An arginine, set close to a histidine and a serine-bearing helix, marked the binding site on the archaeal large ribosomal subunit protein uL18. A three-helix minibinder of 66 residues was varied against this site.

Target sequence: MNSRERIPPKRRREGKTDYSQRLDLLKSGKPRLVVRKTNKHFRAQLVIPSEEGDNVITQAHTKNLEEYGWKASTSNTPAAYLVGYLAGKKIKSRDITEVIPDIGLDPITKGSSLFAVIEGVRDAGISAPVSEKIIPSKDRIRGEHIASYAESKEKEFNSYEIDPSKLPDHFEEIKNNINQDFGE

Starting binder sequence: DEEEEIVAFAEKEVDKYLKYNFDEIYKELKGKDPEDMTPEEYREAYQEISSDYVEQMAKEIWDALQ

Predicted complex (target, then binder):
Amino acid sequence: MNSRERIPPKRRREGKTDYSQRLDLLKSGKPRLVVRKTNKHFRAQLVIPSEEGDNVITQAHTKNLEEYGWKASTSNTPAAYLVGYLAGKKIKSRDITEVIPDIGLDPITKGSSLFAVIEGVRDAGISAPVSEKIIPSKDRIRGEHIASYAESKEKEFNSYEIDPSKLPDHFEEIKNNINQDFGE
Amino acid sequence: DEEEEIVAFAEKEVDKYLKYNFDEIYKELKGKDPEDMTPEEYREAYQEISSDYVEQMAKEIWDALQ
């Protein structure tokens, strides 16, 4: 006999959703957080559907981090988080509190840093549903993997405009600069 | 070889995390419960995801050294 003959479907309901959030989604459509990665950059866009197609309401790109003094790679996990944090601050400034992540069709395992973008948006105060287990560790987000390796090898590193062993401190500095720009 | 050293470092760091969280990560990435896998299917899936995580971490470290 099949012990899995039928798993009851989740007749899960929107009825458990916060009414305020549901009302906002119904008024403007469901806002999506579109997250994409290229070889050199991450981009996070807030998109709201309309009768005429999708409207990009605001966005952040890892090139924007240069305005805050970012001096490391724009394609690493710390940069992914920071662009998400910046996007989240922009989204919050528009009084939007909930988004639905859309990471596209890119290879999902190679997209572990894409989940760092989502974590940055969440840390800025935006609700974005994602499993906690797939979020990169705090150490990975801060760049400790890079800094630890750089320290353990006692080698000069010149790729970044900063010493990679100081990347976690630099990450926190840039996060604070974003906070300051948004009055926080 | 410096690349081999970086990959070895990344393998250790990824394994510390992945081996205790694999089932939930796989379910999130593939939409499939690993409980139904044969041991060989499980090992192959683990190796596939581990390889991708290692490659990403190693590339981030490598790029910092250049």

All structures and binding outcomes described here came from prediction, and none was measured. Each step was made on the working design, the best so far, and was carried forward only if it improved on that design. Substituted residues always belong to the binder.

The first step was Tyr53 to Trp in helix 3, where tyrosine rested against the target's Ser112. It was predicted to be neutral. The larger ring also reached Gly111, but the binder's Gln56 lost a hydrogen bond to the target backbone, perhaps cancelling any gain.

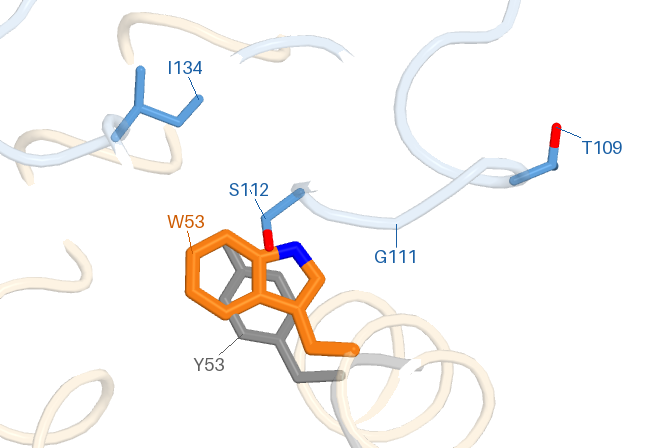
Tyr53 to Trp near Gly111 and Ser112, with the old side chain gray, the new one orange and target residues blue. The close-ups each come from a single predicted structure, whose polar contacts are dashed; the text counts only contacts that most of the models share.

Glu35 to Ile was paired with Met57 to Tyr. Glu35, in a loop, had no lasting contact, while Met57 in helix 3 lay against the target's Arg140 and His145. The pair was predicted to be deleterious. Tyr57 kept both partners and Ile35 found none, so the contacts left the loss unexplained.

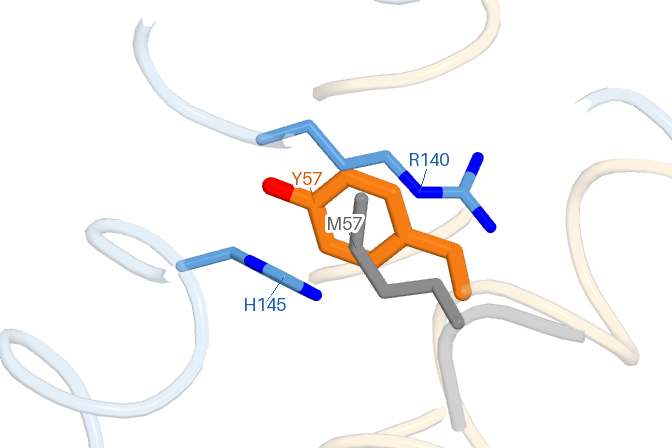
Met57 to Tyr beside Arg140 and His145.

Tyr53 to Thr and Ala64 to Met altered helix 3 residues that touched the target's Ser112 and Tyr160, respectively. The predicted effect was deleterious. Met64 spread across Ile146, Tyr149, Ala150, Tyr160 and Pro164, but Thr53 only grazed the target, and the binder's Asp52 and Ile61 each lost a contact. Either the missing ring or crowding by methionine could have been responsible.

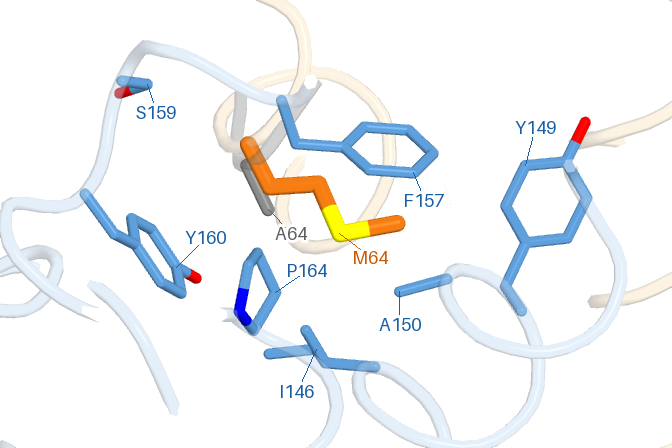
Ala64 to Met among Ile146, Tyr149, Tyr160 and Pro164.

Phe9 to Tyr added a hydroxyl to a helix 1 ring that leaned on the target's Tyr149. This was predicted to be neutral. The packing persisted, and the hydroxyl gained no partner.

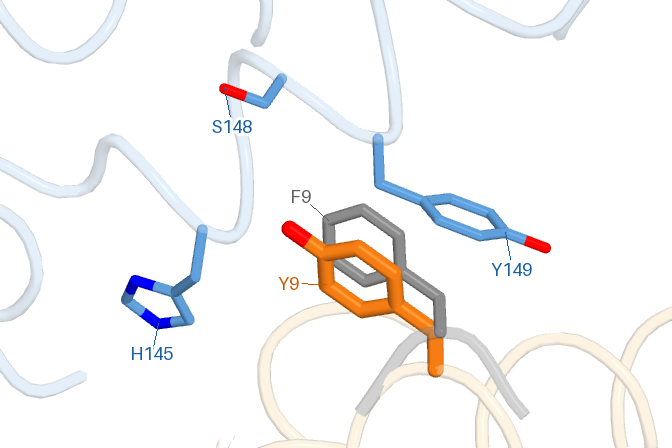
Phe9 to Tyr near His145 and Tyr149.

Asp36 to Asn accompanied Glu60 to Leu. Asp36 was a loop residue without steady contacts. Glu60, in helix 3, packed against the target's Asn76 and Thr77, hydrogen-bonded to Thr77 and His145, and formed a salt bridge with Arg140. The combination was predicted to be strongly deleterious, and the binder could no longer be placed reliably. Leucine can make none of these polar bonds, so it was the likelier cause, although it was not tested alone.

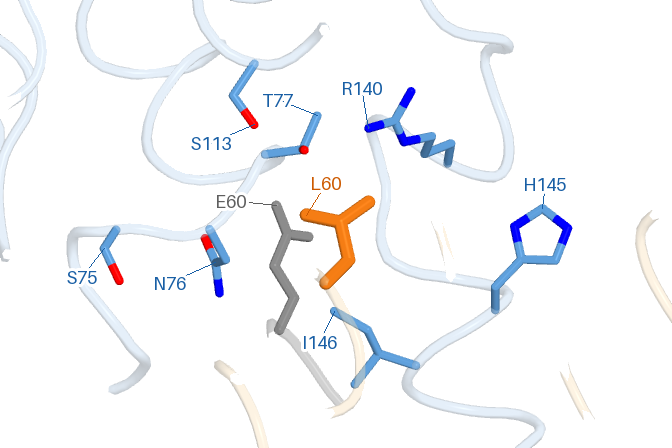
Glu60 to Leu near Thr77, Arg140 and His145.

Phe9 to Ala was combined with Asn21 to Gln. Phe9 touched the target's Tyr149, and Asn21, in the first loop, packed against and hydrogen-bonded to Lys133. The prediction was deleterious. Ala9 still met Tyr149, though with a much smaller side chain, and Gln21 scarcely reached Lys133. Both changes could have loosened the fit.

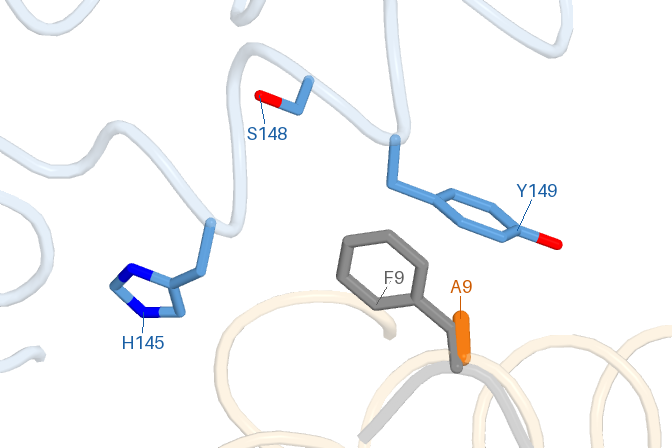
Phe9 to Ala near His145 and Tyr149.

Glu48 to Gln removed a charge from a helix 3 position with no regular target contact. The step was predicted to be neutral. Glutamine likewise stayed clear of the target.

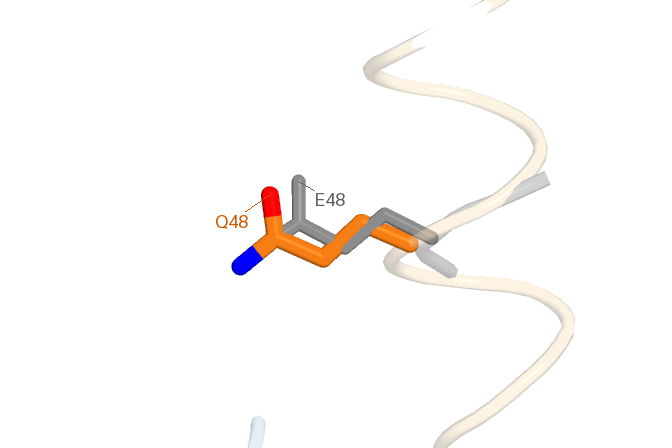
Glu48 to Gln, with no target residue close enough to draw.

Tyr53 to Trp was then joined by Gln56 to Glu. Tyr53 touched the target's Ser112, and Gln56, a helical turn away, hydrogen-bonded to Ser113 and the backbone of Lys110. Together they were predicted to be beneficial, and both entered the working design. Trp53 covered Gly111, Ser112 and Ile134. Glu56 formed salt bridges with Lys37 and Arg140 and hydrogen bonds to the side chains and backbones of Ser112 and Ser113. Because tryptophan alone had been neutral, the gain probably depended on the carboxylate, which suited a pocket of positive charges and hydrogen-bond donors.

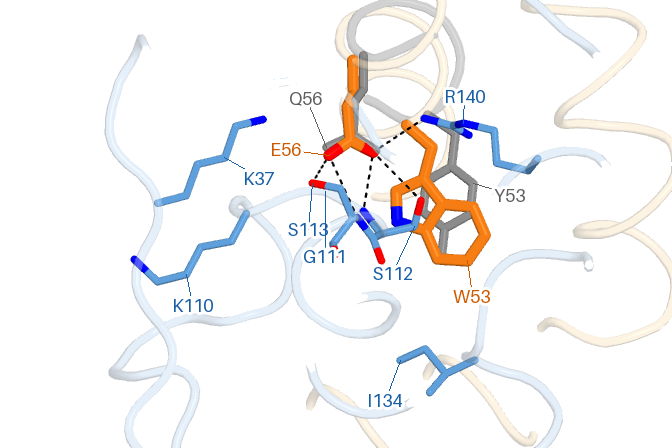
Gln56 to Glu and Tyr53 to Trp, with Lys37, Ser112, Ser113, Ile134 and Arg140.

Glu28 to Arg was made with Glu60 to Asp. Glu28, in helix 2, lay against the target's Ser131 and Ile134, while Glu60 bound Thr77, Arg140 and His145. A strongly deleterious effect was predicted. Asp60 retained those bonds, but Arg28 merely brushed Lys133, and the binder's Tyr17 and Asn21 lost hold of that lysine. Charge repulsion from arginine, or a shift to accommodate the shorter aspartate, may have disturbed the interface.

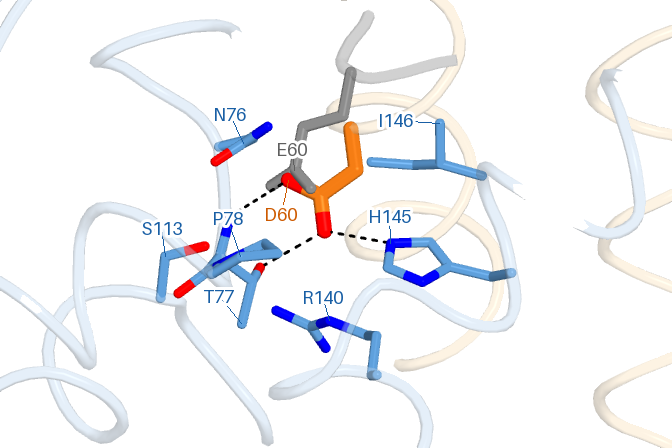
Glu60 to Asp near Thr77, Arg140 and His145.

Glu56 to Asn replaced the carboxylate that bridged the target's Lys37 and Arg140 and bonded to its two serines. On its own, this was predicted to be deleterious. Asparagine kept only a hydrogen bond to Arg140, apparently lacking the charge and reach to engage the rest of the pocket.

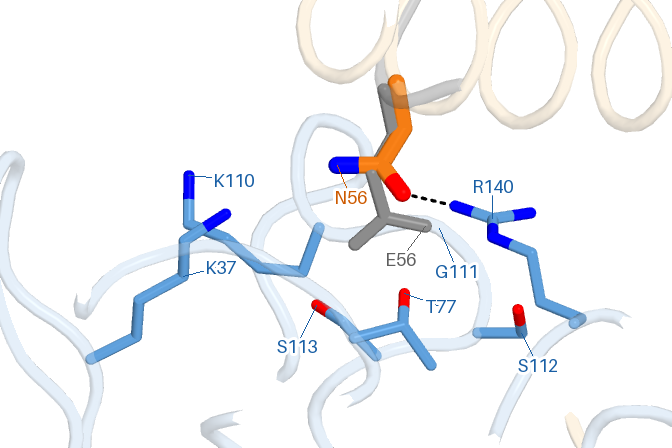
Glu56 to Asn near Lys37, Ser112, Ser113 and Arg140.

Tyr17 to Gln changed a helix 1 residue that packed against the target's Lys133 and hydrogen-bonded to its backbone. The substitution was predicted to be beneficial and was kept. Gln17 bonded to the backbones of Lys133, Ile134 and Ile135. An amide both donates and accepts hydrogen bonds through separate atoms, which probably matched this exposed main chain better than a single hydroxyl did.

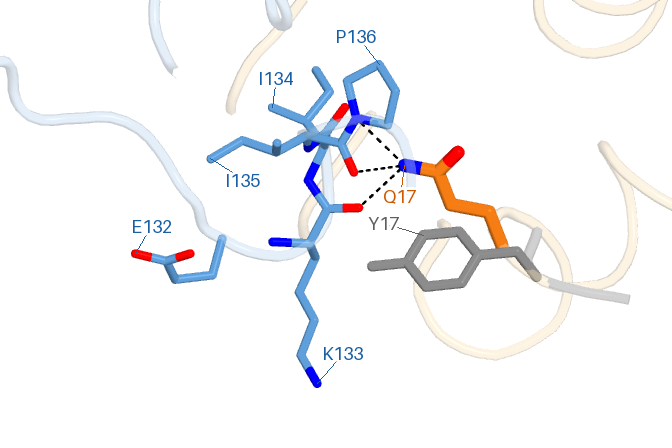
Tyr17 to Gln alongside Lys133, Ile134 and Ile135.

Glu28 to Thr shortened a side chain that now touched the target's Val130, Ser131 and Ile134 and bonded to the Ser131 backbone. The predicted outcome was neutral. Threonine retained only the Ile134 contact, suggesting that the others contributed little.

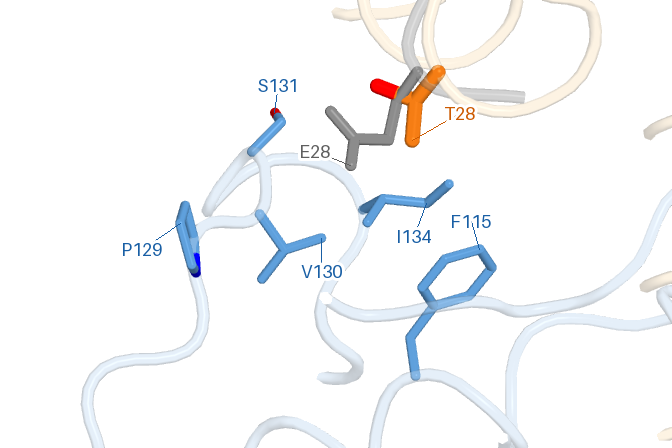
Glu28 to Thr near Val130, Ser131 and Ile134.

Tyr20 to Asp affected a loop residue that made no consistent contact with the target. It was predicted to be neutral. Aspartate made none either, which probably explained the tolerance.

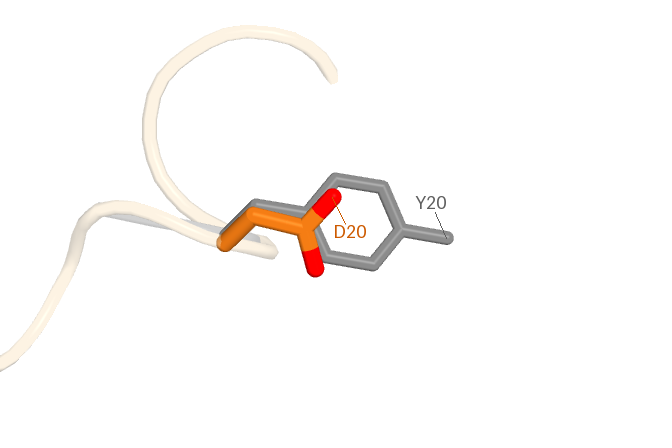
Tyr20 to Asp, with the old binder laid onto the new pose and no target residue close enough to draw.

Ile49 to Gln and Glu56 to Ser both fell in helix 3. Ile49 had no steady partner, whereas Glu56 held the target's Lys37, Arg140, Ser112 and Ser113. This pairing was predicted to be deleterious. Gln49 picked up Ile108, but Ser56 only skimmed Gly111 and Arg140. As with asparagine, loss of the carboxylate network was the likely reason.

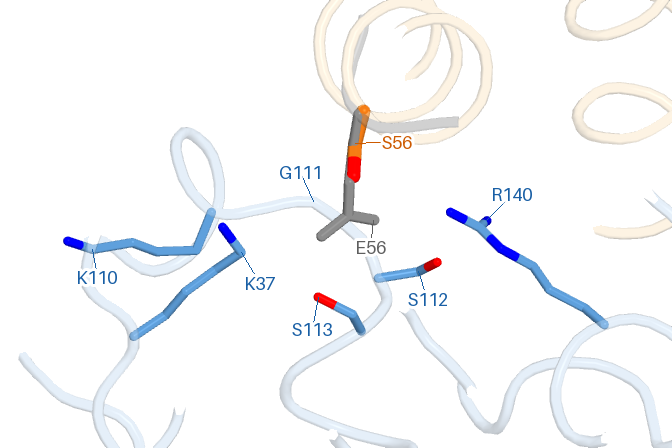
Glu56 to Ser near Lys37, Gly111, Ser113 and Arg140.

Phe9 to Tyr was revisited, with the ring now touching the target's His145 as well as Tyr149. The prediction was neutral. Tyr9 packed against His145 alone, so either aromatic residue seemed adequate here.

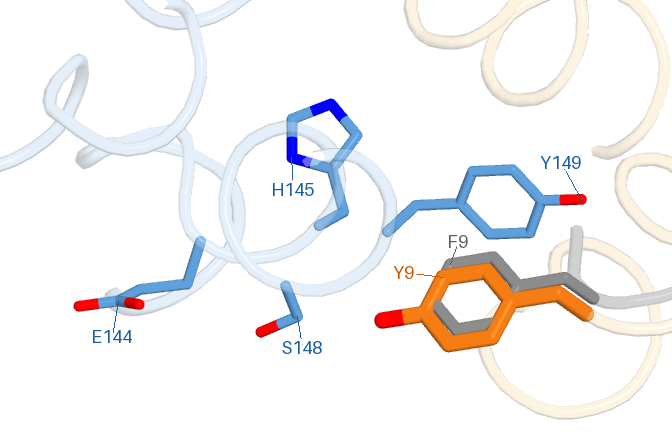
Phe9 to Tyr beside His145 and Tyr149.

Glu2 to Tyr was coupled with Asn21 to Gln. Glu2, at the start of helix 1, made glancing contact with the target's Tyr149, and Asn21 rested on Lys133. The two were predicted to be deleterious. Tyr2 found no stable partner and Gln21 still met Lys133, so the contacts offered no clear explanation.

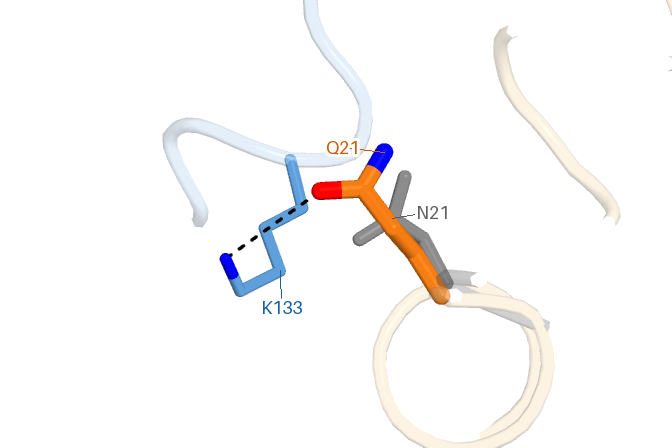
Asn21 to Gln beside Lys133, with the old binder laid onto the new pose.

Glu5 to Tyr replaced a helix 1 residue that formed a salt bridge with the target's Lys153. A neutral effect was predicted. Tyrosine only brushed Tyr149, implying that the lost bridge, at the edge of the site, was dispensable.

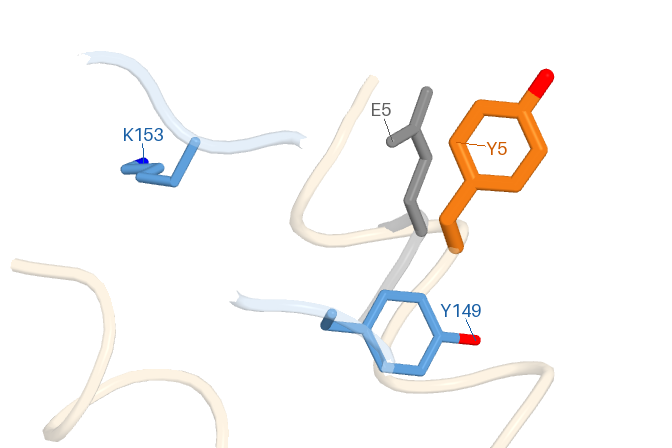
Glu5 to Tyr near Tyr149 and Lys153.

Met57 to Ala trimmed the side chain lying against the target's Arg140 and His145. This was predicted to be neutral. Alanine hardly reached either residue, while the binder's Glu13 gained contact with His145, perhaps compensating.

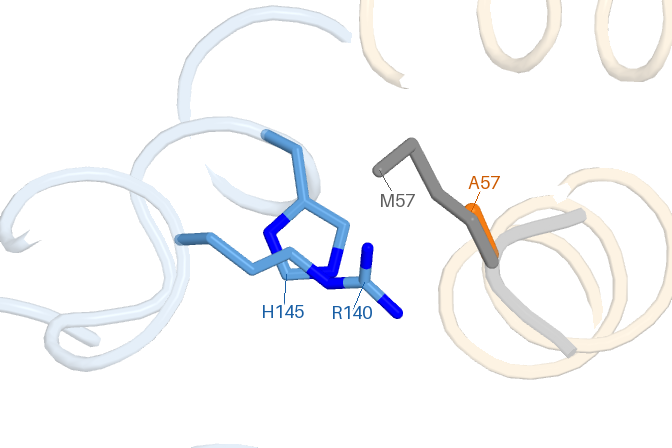
Met57 to Ala near Arg140 and His145.

The best design overall carried Tyr17 to Gln, Tyr53 to Trp and Gln56 to Glu. It was predicted to bind better than the starting design, with a confidently modelled interface.

Final binder sequence: DEEEEIVAFAEKEVDKQLKYNFDEIYKELKGKDPEDMTPEEYREAYQEISSDWVEEMAKEIWDALQ

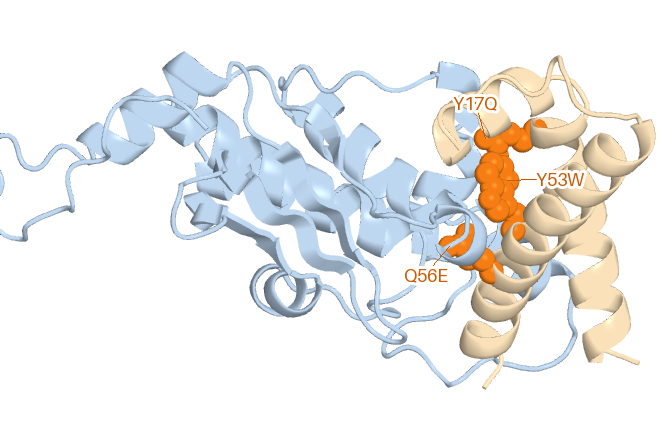
The final complex, with the target pale blue, the binder pale orange and side chains that differ from the start as orange spheres.

The predictions favored two glutamates on helix 3 converging on the target's Arg140: Glu56, which also engaged Lys37, Ser112 and Ser113, and Glu60, which also engaged Thr77 and His145. They further favored glutamine at binder position 17, against the target backbone from Lys133 to Ile135. Around these polar anchors, the binder's Leu29 and Trp53 covered the target's Ile134, while Ile6, Phe9, Ile61, Ala64 and Leu65 lined the patch formed by Ile146, Tyr149, Phe157 and Tyr160. Either aromatic residue tried at 9 or 53 was accommodated, and binder positions 5, 20, 28, 48 and 57 each tolerated a substitution.

The clearest thing to avoid was a short, uncharged residue at position 56. The predictions also counted against Leu or Asp at 60, small residues at 9 or 53, Gln at 21, Arg at 28, Tyr at 57 and Met at 64, although each of these was tried only alongside another substitution.